Q: The target is a THUMP domain-containing protein from Vulcanisaeta.

Target sequence: MNKVVITVKSSFEYHVKHDIRDYLFFFDRNVNVRATEFRGVLIIETTRDPKYIASLLINAPIPENILTSIVPIITDGSYSTITEVTDEVRKYISSDCEGYTVRCRLRGSPISNNDCENAIINLLRSLGFRAMYRGNTDCAVIVEGLGNWFGVYAGPRSFVRV

Starting minibinder sequence: HKEVRDSFKKLKKLLEKLKGLDKADKDDVAAFRKEHKRLMKLFIKKGAKDDPELMKIANETVEIMPGYLELMEEFRKKQ

This is the structural model for those sequences.
Amino acid sequence: MNKVVITVKSSFEYHVKHDIRDYLFFFDRNVNVRATEFRGVLIIETTRDPKYIASLLINAPIPENILTSIVPIITDGSYSTITEVTDEVRKYISSDCEGYTVRCRLRGSPISNNDCENAIINLLRSLGFRAMYRGNTDCAVIVEGLGNWFGVYAGPRSFVRV
Amino acid sequence: HKEVRDSFKKLKKLLEKLKGLDKADKDDVAAFRKEHKRLMKLFIKKGAKDDPELMKIANETVEIMPGYLELMEEFRKKQ
């Protein structure tokens, strides 16, 4: 099952979970939207391309102040070190991108978001890409961490909302 | 099913208007999104899961979305 990690305004979590499931049903009969141990963080499980699902949600009839982030997951794994994350990210860096905005959103981890972001920025810069935490770039690297699990998006920025 | 069919026709007209633009018009994009939202809610309200005729229209509505999404990406690149 492919995954899309979303964040929602916590006071709306229950209703948004059901609204998203009802909406996506017409695009994927097997879609599942599940809560996580992290308040306001939901996982969409789908048989469809996660970038397609993310695009549908970005253009969905759900307010941006309620559905606050959308991250399609192109690869995932377990981690306990930053190196495990950067090694996976490296596999998906594309020469088609001019530059990357980098965000890490690690939850329930002793590893800080700042350390994760800096490691990925340093990796990208060592490979010759423009890379930054905030700015106007054509591509993005987004890491979502849920305890020991992490998921990565790397690619055009248009497929994500963060 | 007349309300559903009329909404679908309106949605297709809104898409054709968007295709004719050189760049995104905020009001036209908002109108498409609003009508799409209304139609998707109608499918749920009217029980399209259990009505083959309604489900056929729902499938047609689903099938227009890739083209719309491509168009939105084209508009974004021009900004």
């Amino acid at each position: 099952m492919n995954k899309v990690v979303i964040t929602v305004k916590s006071s709306f979590e229950y209703h948004v979970k059901h609204d998203i499931r009802d909406y996506l049903f017409f695009f994927d009969r097997n879609v599942n939207v599940r809560a996580t141990e992290f308040r306001g963080v939901l996982i969409i499980e789908t048989t469809r391309d996660p970038k397609y699902i993310a695009s549908l949600l970005i253009n969905a009839p759900i307010p941006e102040n309620i559905l606050t982030s959308i991250v399609p997951i192109i690869t995932d794994g377990s981690y306990s070190t930053i190196t495990e994350v950067t090694d996976e990210v490296r596999k998906y860096i594309s020469s088609d991108c001019e530059g990357y905005t980098v965000r890490c959103r690690l939850r329930g981890s002793p590893i800080s978001n700042n350390d994760c972001e800096n490691a990925i920025i340093n990796l990208l810069r060592s490979l010759g890409f423009r890379a930054m935490y905030r700015g106007n770039t054509d591509c993005a690297v987004i890491v979502e961490g849920l305890g020991n699990w992490f998921g990565v998006y790397a690619g055009p920025r248009s497929f994500v909302r963060v | 099913h007349k309300e559903v069919r009329d909404s679908f026709k309106k949605l297709k007209k809104l898409l054709e208007k968007l295709k004719g633009l050189d760049k995104a018009d905020k009001d036209d994009v908002a109108a498409f999104r609003k009508e799409h939202k209304r139609l998707m809610k109608l499918f749920i309200k009217k029980g399209a899961k259990d009505d083959p005729e309604l489900m056929k229209i729902a499938n047609e509505t689903v099938e227009i979305m890739p083209g719309y999404l491509e168009l939105m990406e084209e508009f974004r690149k021009k900004q």

A: All the structures and binding effects discussed here are predicted rather than measured.

Q: The first trial is Val62→Ile, in the binder's third helix. How does it fare?

A: It ranks far worse than the starting design, which remains the parent. Val62 rests against the target's Phe26 and Phe27. Isoleucine adds just one carbon, which may be too much for a snug site, but the variant has no reliable modelled pose in which to check that.

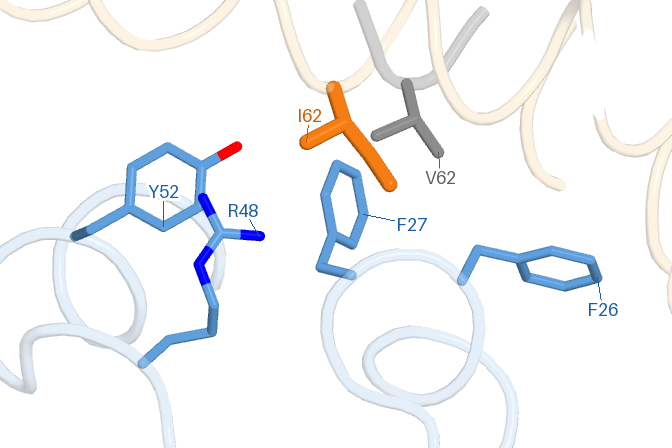
Val62→Ile, with the old side chain in gray, the new one in orange, and target residues Phe26, Phe27, Arg48 and Tyr52 in blue. Only one of the repeated predictions is pictured each time, with dashes for its possible hydrogen bonds; the text follows the consensus of the predictions, so the two can differ.

Q: What about Arg33→Tyr, in the second helix?

A: This also ranks far worse, and the parent stays. Arg33 hydrogen-bonds to the target's Asn59, whereas the tyrosine variant cannot be placed with confidence. A rigid ring may be unable to reproduce a bond made by a long, flexible side chain.

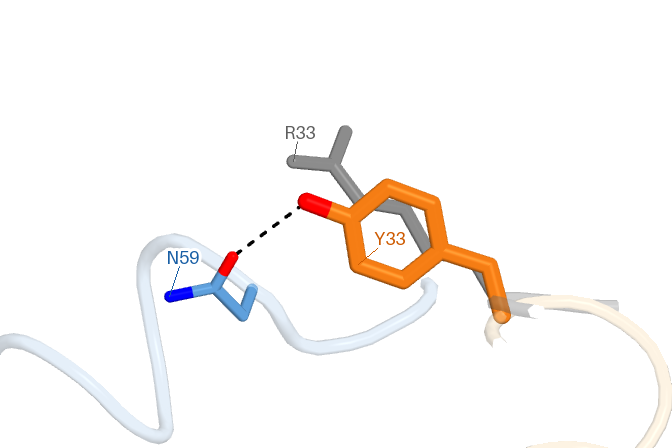
Arg33→Tyr beside the target's Asn59.

Q: And Phe43→Leu, further along that helix?

A: It ranks far better and becomes the parent. Phe43 lies against the target's Phe26, while leucine only grazes it. Less contact does not itself explain the gain, though a smaller hydrophobic side chain may let its neighbors settle around the target's ring.

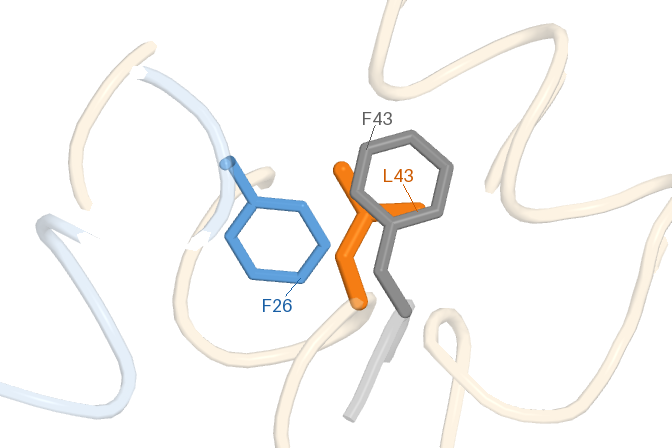
Phe43→Leu beside the target's Phe26.

Q: What does Ile44→Met do, one position over?

A: The design ranks worse, so isoleucine stays. Ile44 touches the target's Asp22 and Phe26, and methionine also reaches Asp19 and Tyr23. The binder's Met40 gains packing too, but its Lys49 ends up near the target's Arg21. Repulsion between those positive charges, or the cost of ordering a flexible methionine, may outweigh the added contact.

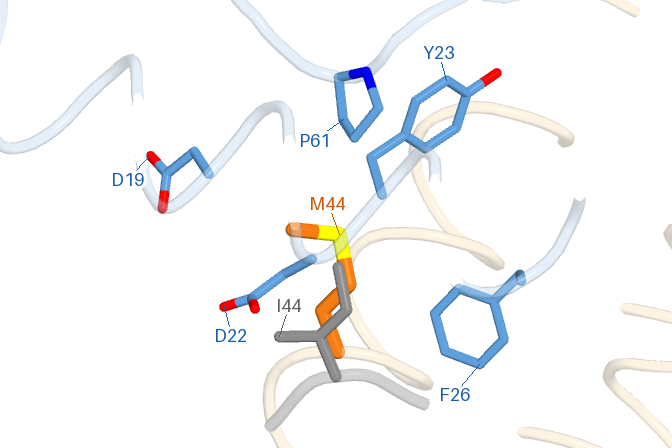
Ile44→Met with target residues Asp19, Asp22, Tyr23, Phe26 and Pro61.

Q: How does Leu43→Ile compare with the parent?

A: It ranks worse and is dropped. Isoleucine sits more firmly against the target's Phe26, and the binder's Ile44 picks up the target's Tyr23. Since leucine and isoleucine are the same size, shape is the likely issue: branching next to the backbone may suit this helical position less well.

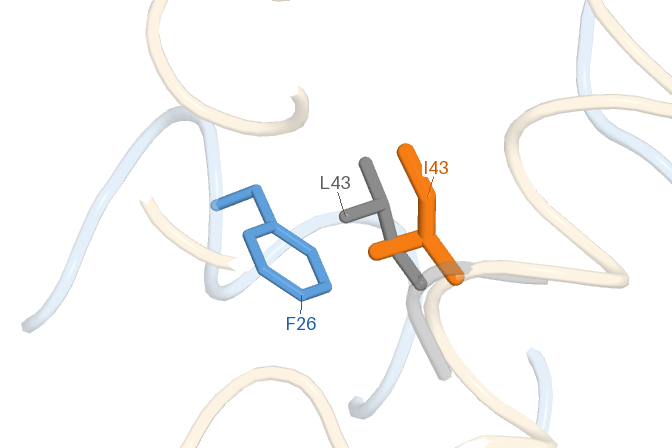
Leu43→Ile next to the target's Phe26.

Q: What happens with Phe8→Ala, in the first helix?

A: That ranks better and is carried forward. Neither residue makes lasting contact with the target, but the binder's Met40 now meets the target's Phe27, and Leu43 settles against the target's Phe26. The effect is presumably indirect, with the loss of a bulky ring adjusting how the binder's helices fit together.

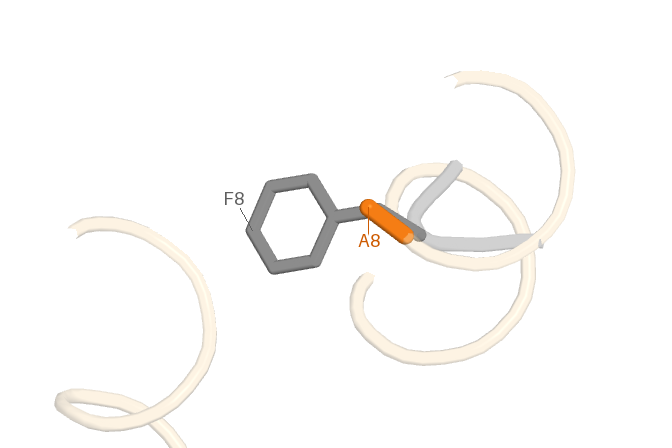
Phe8→Ala, with no target residue near enough to be drawn.

Q: And Ala48→Met, in the loop between the second and third helices?

A: The variant ranks far worse, and alanine is kept. Ala48 tucks against the target's Phe26, while methionine finds no stable partner. The binder also loses His36's packing against the target's Tyr23, Lys49's against Phe25, and Asn59's hydrogen bond to Arg29. This suggests that a long side chain does not fit here and displaces the surrounding interface.

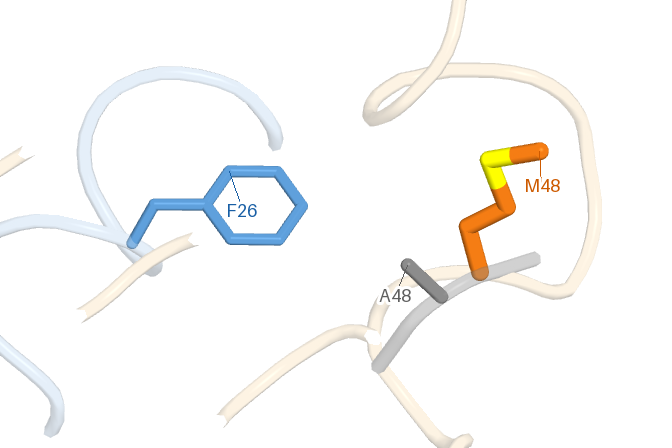
Ala48→Met with the target's Phe26.

Q: Where does Tyr68→Asp, in the third helix, come out?

A: It ranks far worse and is set aside. Tyr68 only brushes the target's Asn59, and aspartate has no consistent target contact. Yet the binder's Arg33 loses its hydrogen bonds to the target's Asn59 and Ile58 backbone, and His36 loses its bond to the target's Tyr23. The ring may support these binder residues in a way that a short, charged side chain cannot.

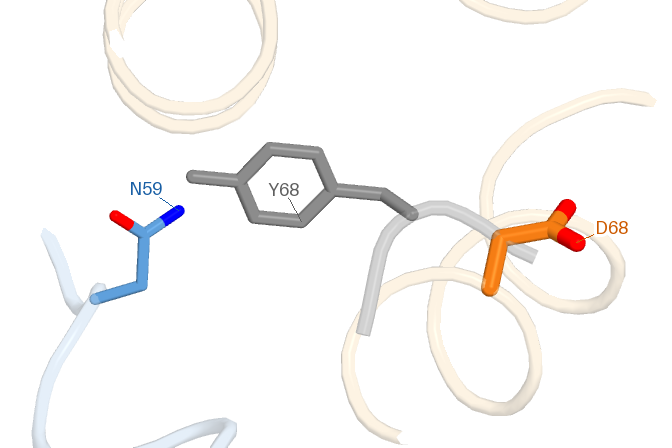
Tyr68→Asp near the target's Asn59.

Q: What about Lys37→Arg, in the second helix?

A: The ranking is about the same, so the parent keeps lysine. Lys37 lies along the target's Ala60 and Pro61. Arginine retains that packing, extends it to the target's Asn59, and hydrogen-bonds to the backbone of Ile58, Asn59 and Ala60. The new bonds may only repay the cost of stripping water from those polar groups.

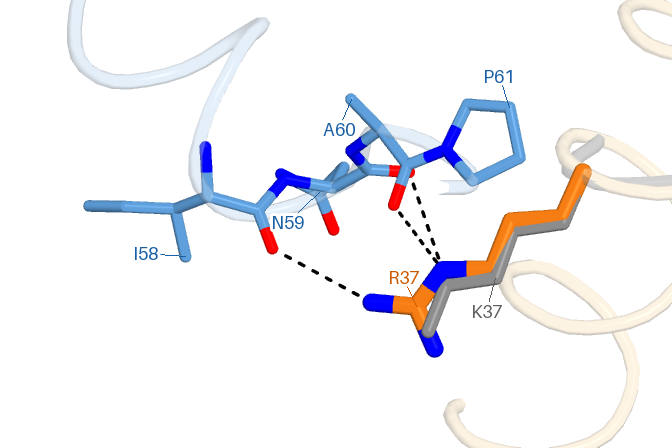
Lys37→Arg with target residues Ile58, Asn59, Ala60 and Pro61.

Q: How does the loop mutation Lys49→Ile do?

A: It ranks roughly level with the parent and is not adopted. Lysine touches the target's Phe25, and isoleucine covers both Phe25 and Phe26. Elsewhere, the binder's Lys37 gains contact with the target's Asn59, while the binder's own Asn59 loses its hydrogen bond to the target's Arg29. These changes may offset one another.

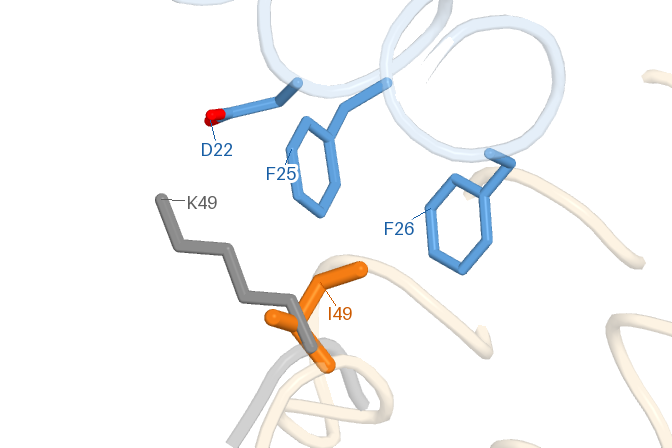
Lys49→Ile with target residues Asp22, Phe25 and Phe26.

Q: And Ile44→Val, back in the second helix?

A: Valine ranks far worse, so Ile44 remains. In this parent, isoleucine contacts the target's Asp22, Tyr23 and Phe26. The shorter valine misses Tyr23, and the binder's Lys49 again approaches the target's like-charged Arg21. Together with the methionine trial, this suggests a site sensitive to both reach and shape.

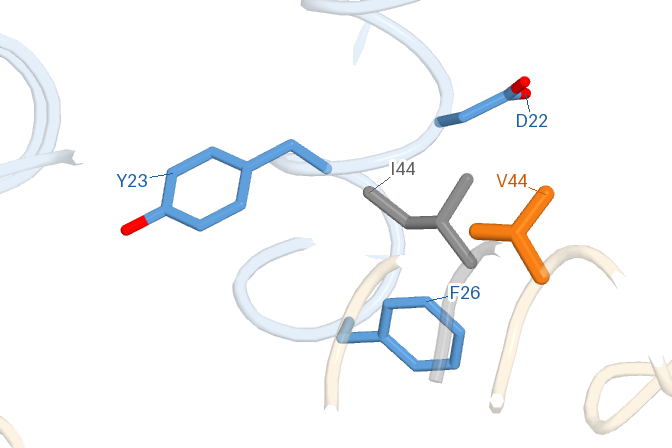
Ile44→Val with target residues Asp22, Tyr23 and Phe26.

Q: What comes of Tyr68→Phe?

A: It ranks about the same, and tyrosine stays. Either ring makes only glancing contact with the target's Asn59. The binder's Met65 gains packing on that residue, while its Arg33 loses the bond to the target's Ile58 backbone. Set beside the aspartate result, this implies that the ring matters more than the hydroxyl.

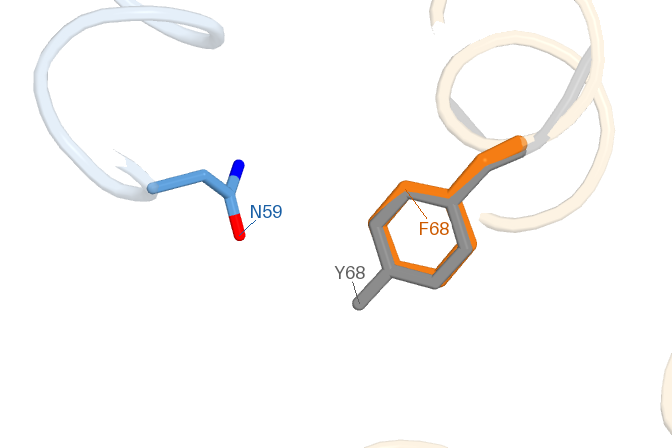
Tyr68→Phe near the target's Asn59.

Q: How about Met40→Arg, in the second helix?

A: That ranks far worse, leaving the parent unchanged. Met40 nestles among the target's Tyr23, Phe26 and Phe27. The arginine variant yields no trustworthy pose, so its contacts are unknown, but burying a charge in this aromatic patch would probably be costly.

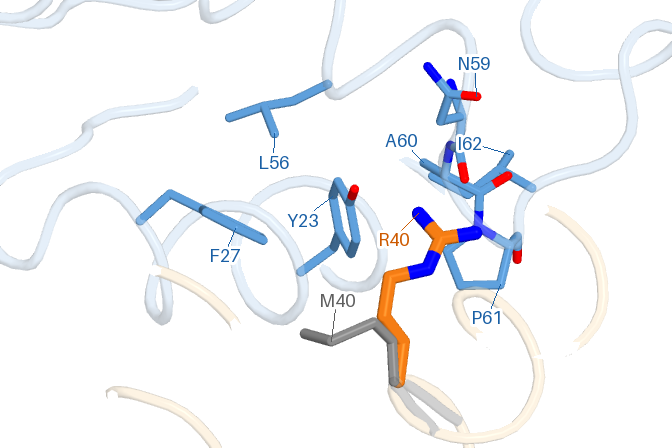
Met40→Arg, with the variant overlaid on the parent's pose, among target residues including Tyr23, Phe27, Leu56 and Pro61.

Q: What does Met55→Glu do in the third helix?

A: It ranks worse and is not kept. Methionine's packing against the target's Phe26 gives way to a salt bridge with Arg29. The binder's Lys37 gains a contact, but its Met40 loses the target's Phe27, its Leu43 loses Phe26, and its Asn59 no longer bonds to Arg29. The charge pair apparently cannot make up for those losses.

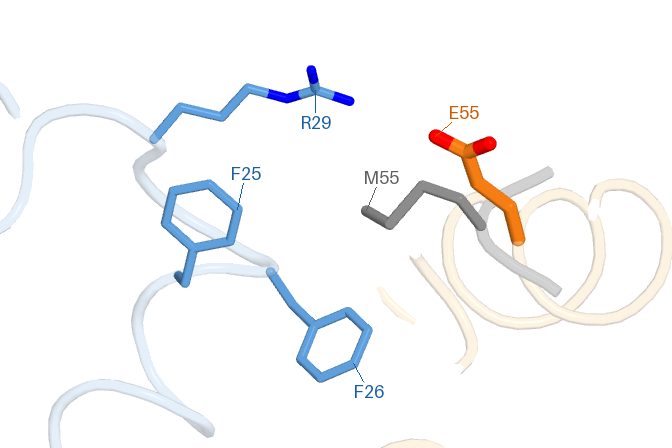
Met55→Glu with target residues Phe25, Phe26 and Arg29.

Q: And Pro66→Asn, in the same helix?

A: This one ranks better and becomes the parent. Proline leans on the target's Tyr52; asparagine keeps that contact and adds a hydrogen bond to it. The binder's Lys37 and Met65 also reach the target's Asn59. In exchange, its Leu43 and Ile44 lose their packing on the target's Phe26, its Asn59 loses the bond to Arg29, and its Arg33 nears the target's like-charged Arg161. The gain could come from the new bond, from relieving a helix of proline, or both.

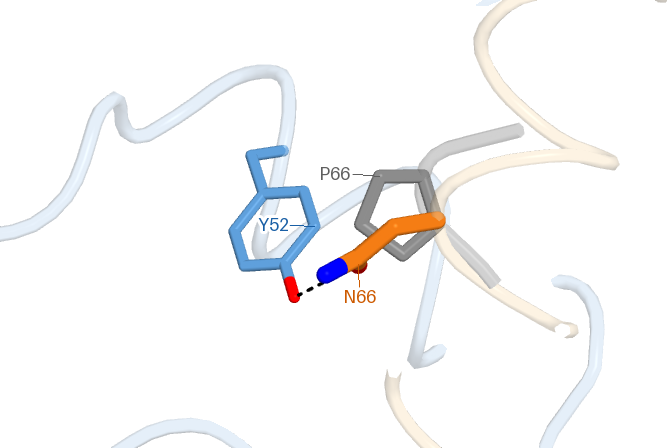
Pro66→Asn beside the target's Tyr52.

Q: How does Met55→Arg fare?

A: The ranking hardly moves, so methionine stays. Arginine trades the target's Phe26 for Phe25 and sits close to its positively charged Arg29. Charge alone would have favored glutamate, although that trial has a different parent. Arginine's longer hydrocarbon stem may preserve aromatic packing that glutamate cannot.

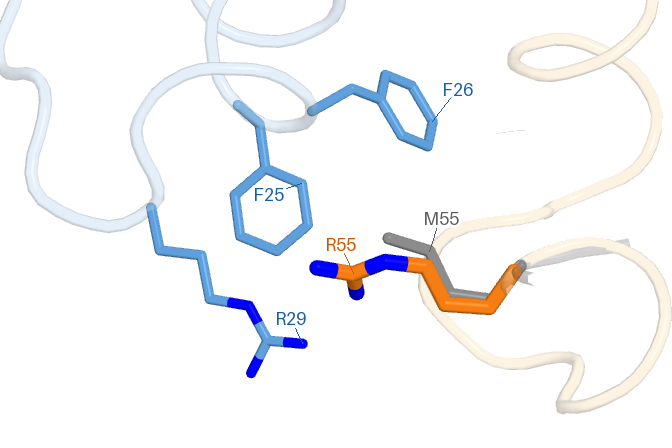
Met55→Arg with target residues Phe25, Phe26 and Arg29.

Q: What about Lys41→Phe, in the second helix?

A: It ranks much like the parent, which is retained. Lysine rests on the target's Pro61, while phenylalanine scarcely reaches it. The ring appears to find no extra surface to cover.

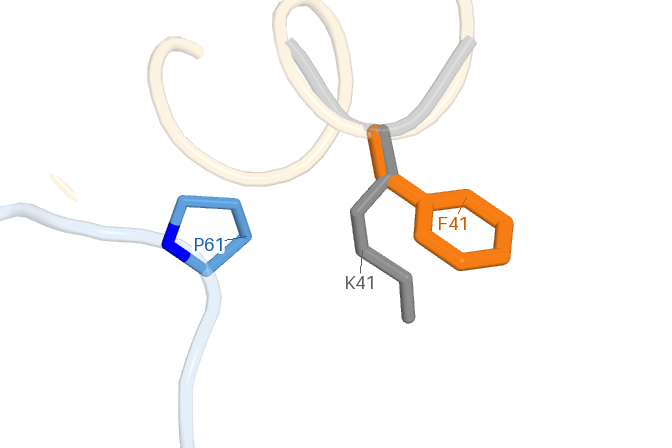
Lys41→Phe next to the target's Pro61.

Q: Which design ranks best overall?

A: The one carrying Phe8→Ala/Phe43→Leu/Pro66→Asn. It ranks far better than the start, and its interface is predicted with confidence.

Its sequence: HKEVRDSAKKLKKLLEKLKGLDKADKDDVAAFRKEHKRLMKLLIKKGAKDDPELMKIANETVEIMNGYLELMEEFRKKQ

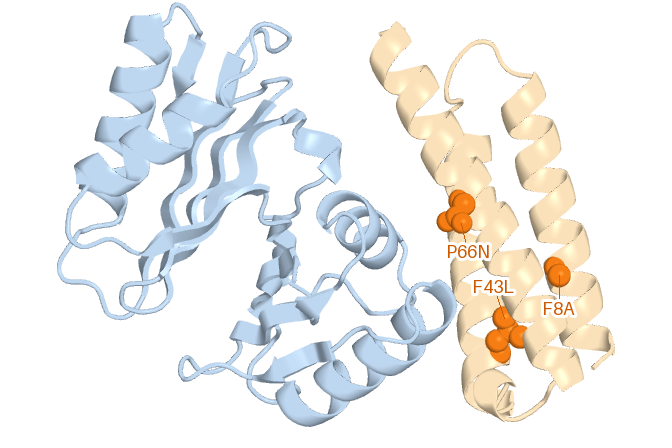
The whole final complex, with the target in pale blue, the binder in pale orange, and the side chains of Phe8→Ala/Phe43→Leu/Pro66→Asn as orange spheres.

Q: So what does this target want from a binder?

A: The predictions favor a closely fitted hydrophobic surface over the target's Tyr23, Phe25, Phe26 and Phe27. On the binder, that means methionine at 40, isoleucine at 44, small alanine at 48 and valine at 62, accompanied by Ala58 and by side chains at 49 and 55 with enough hydrocarbon to lie against a ring. Leucine is preferred at 43, over both phenylalanine and isoleucine.

Around that patch, they favor well-placed hydrogen bonds: from the binder's Arg33 to the target's Asn59 and Ile58 backbone, from His36 to the target's Tyr23, and from Asn66 to the target's Tyr52. The binder's Met65 and Leu69 extend the packing over the target's Leu56, while its Lys37 and Lys41 cover Pro61 and tolerate the replacements tried. Positions with little direct contact matter too, with alanine preferred at 8 and an aromatic ring at 68.

The changes to avoid, by these predictions, are extra bulk at binder positions 48 and 62, a shorter or more flexible side chain at 44, tyrosine at 33, arginine at 40, and acidic residues at 55 and 68. Added contacts alone do not reliably improve predicted binding, so each mutation is best judged by its effect on the whole interface.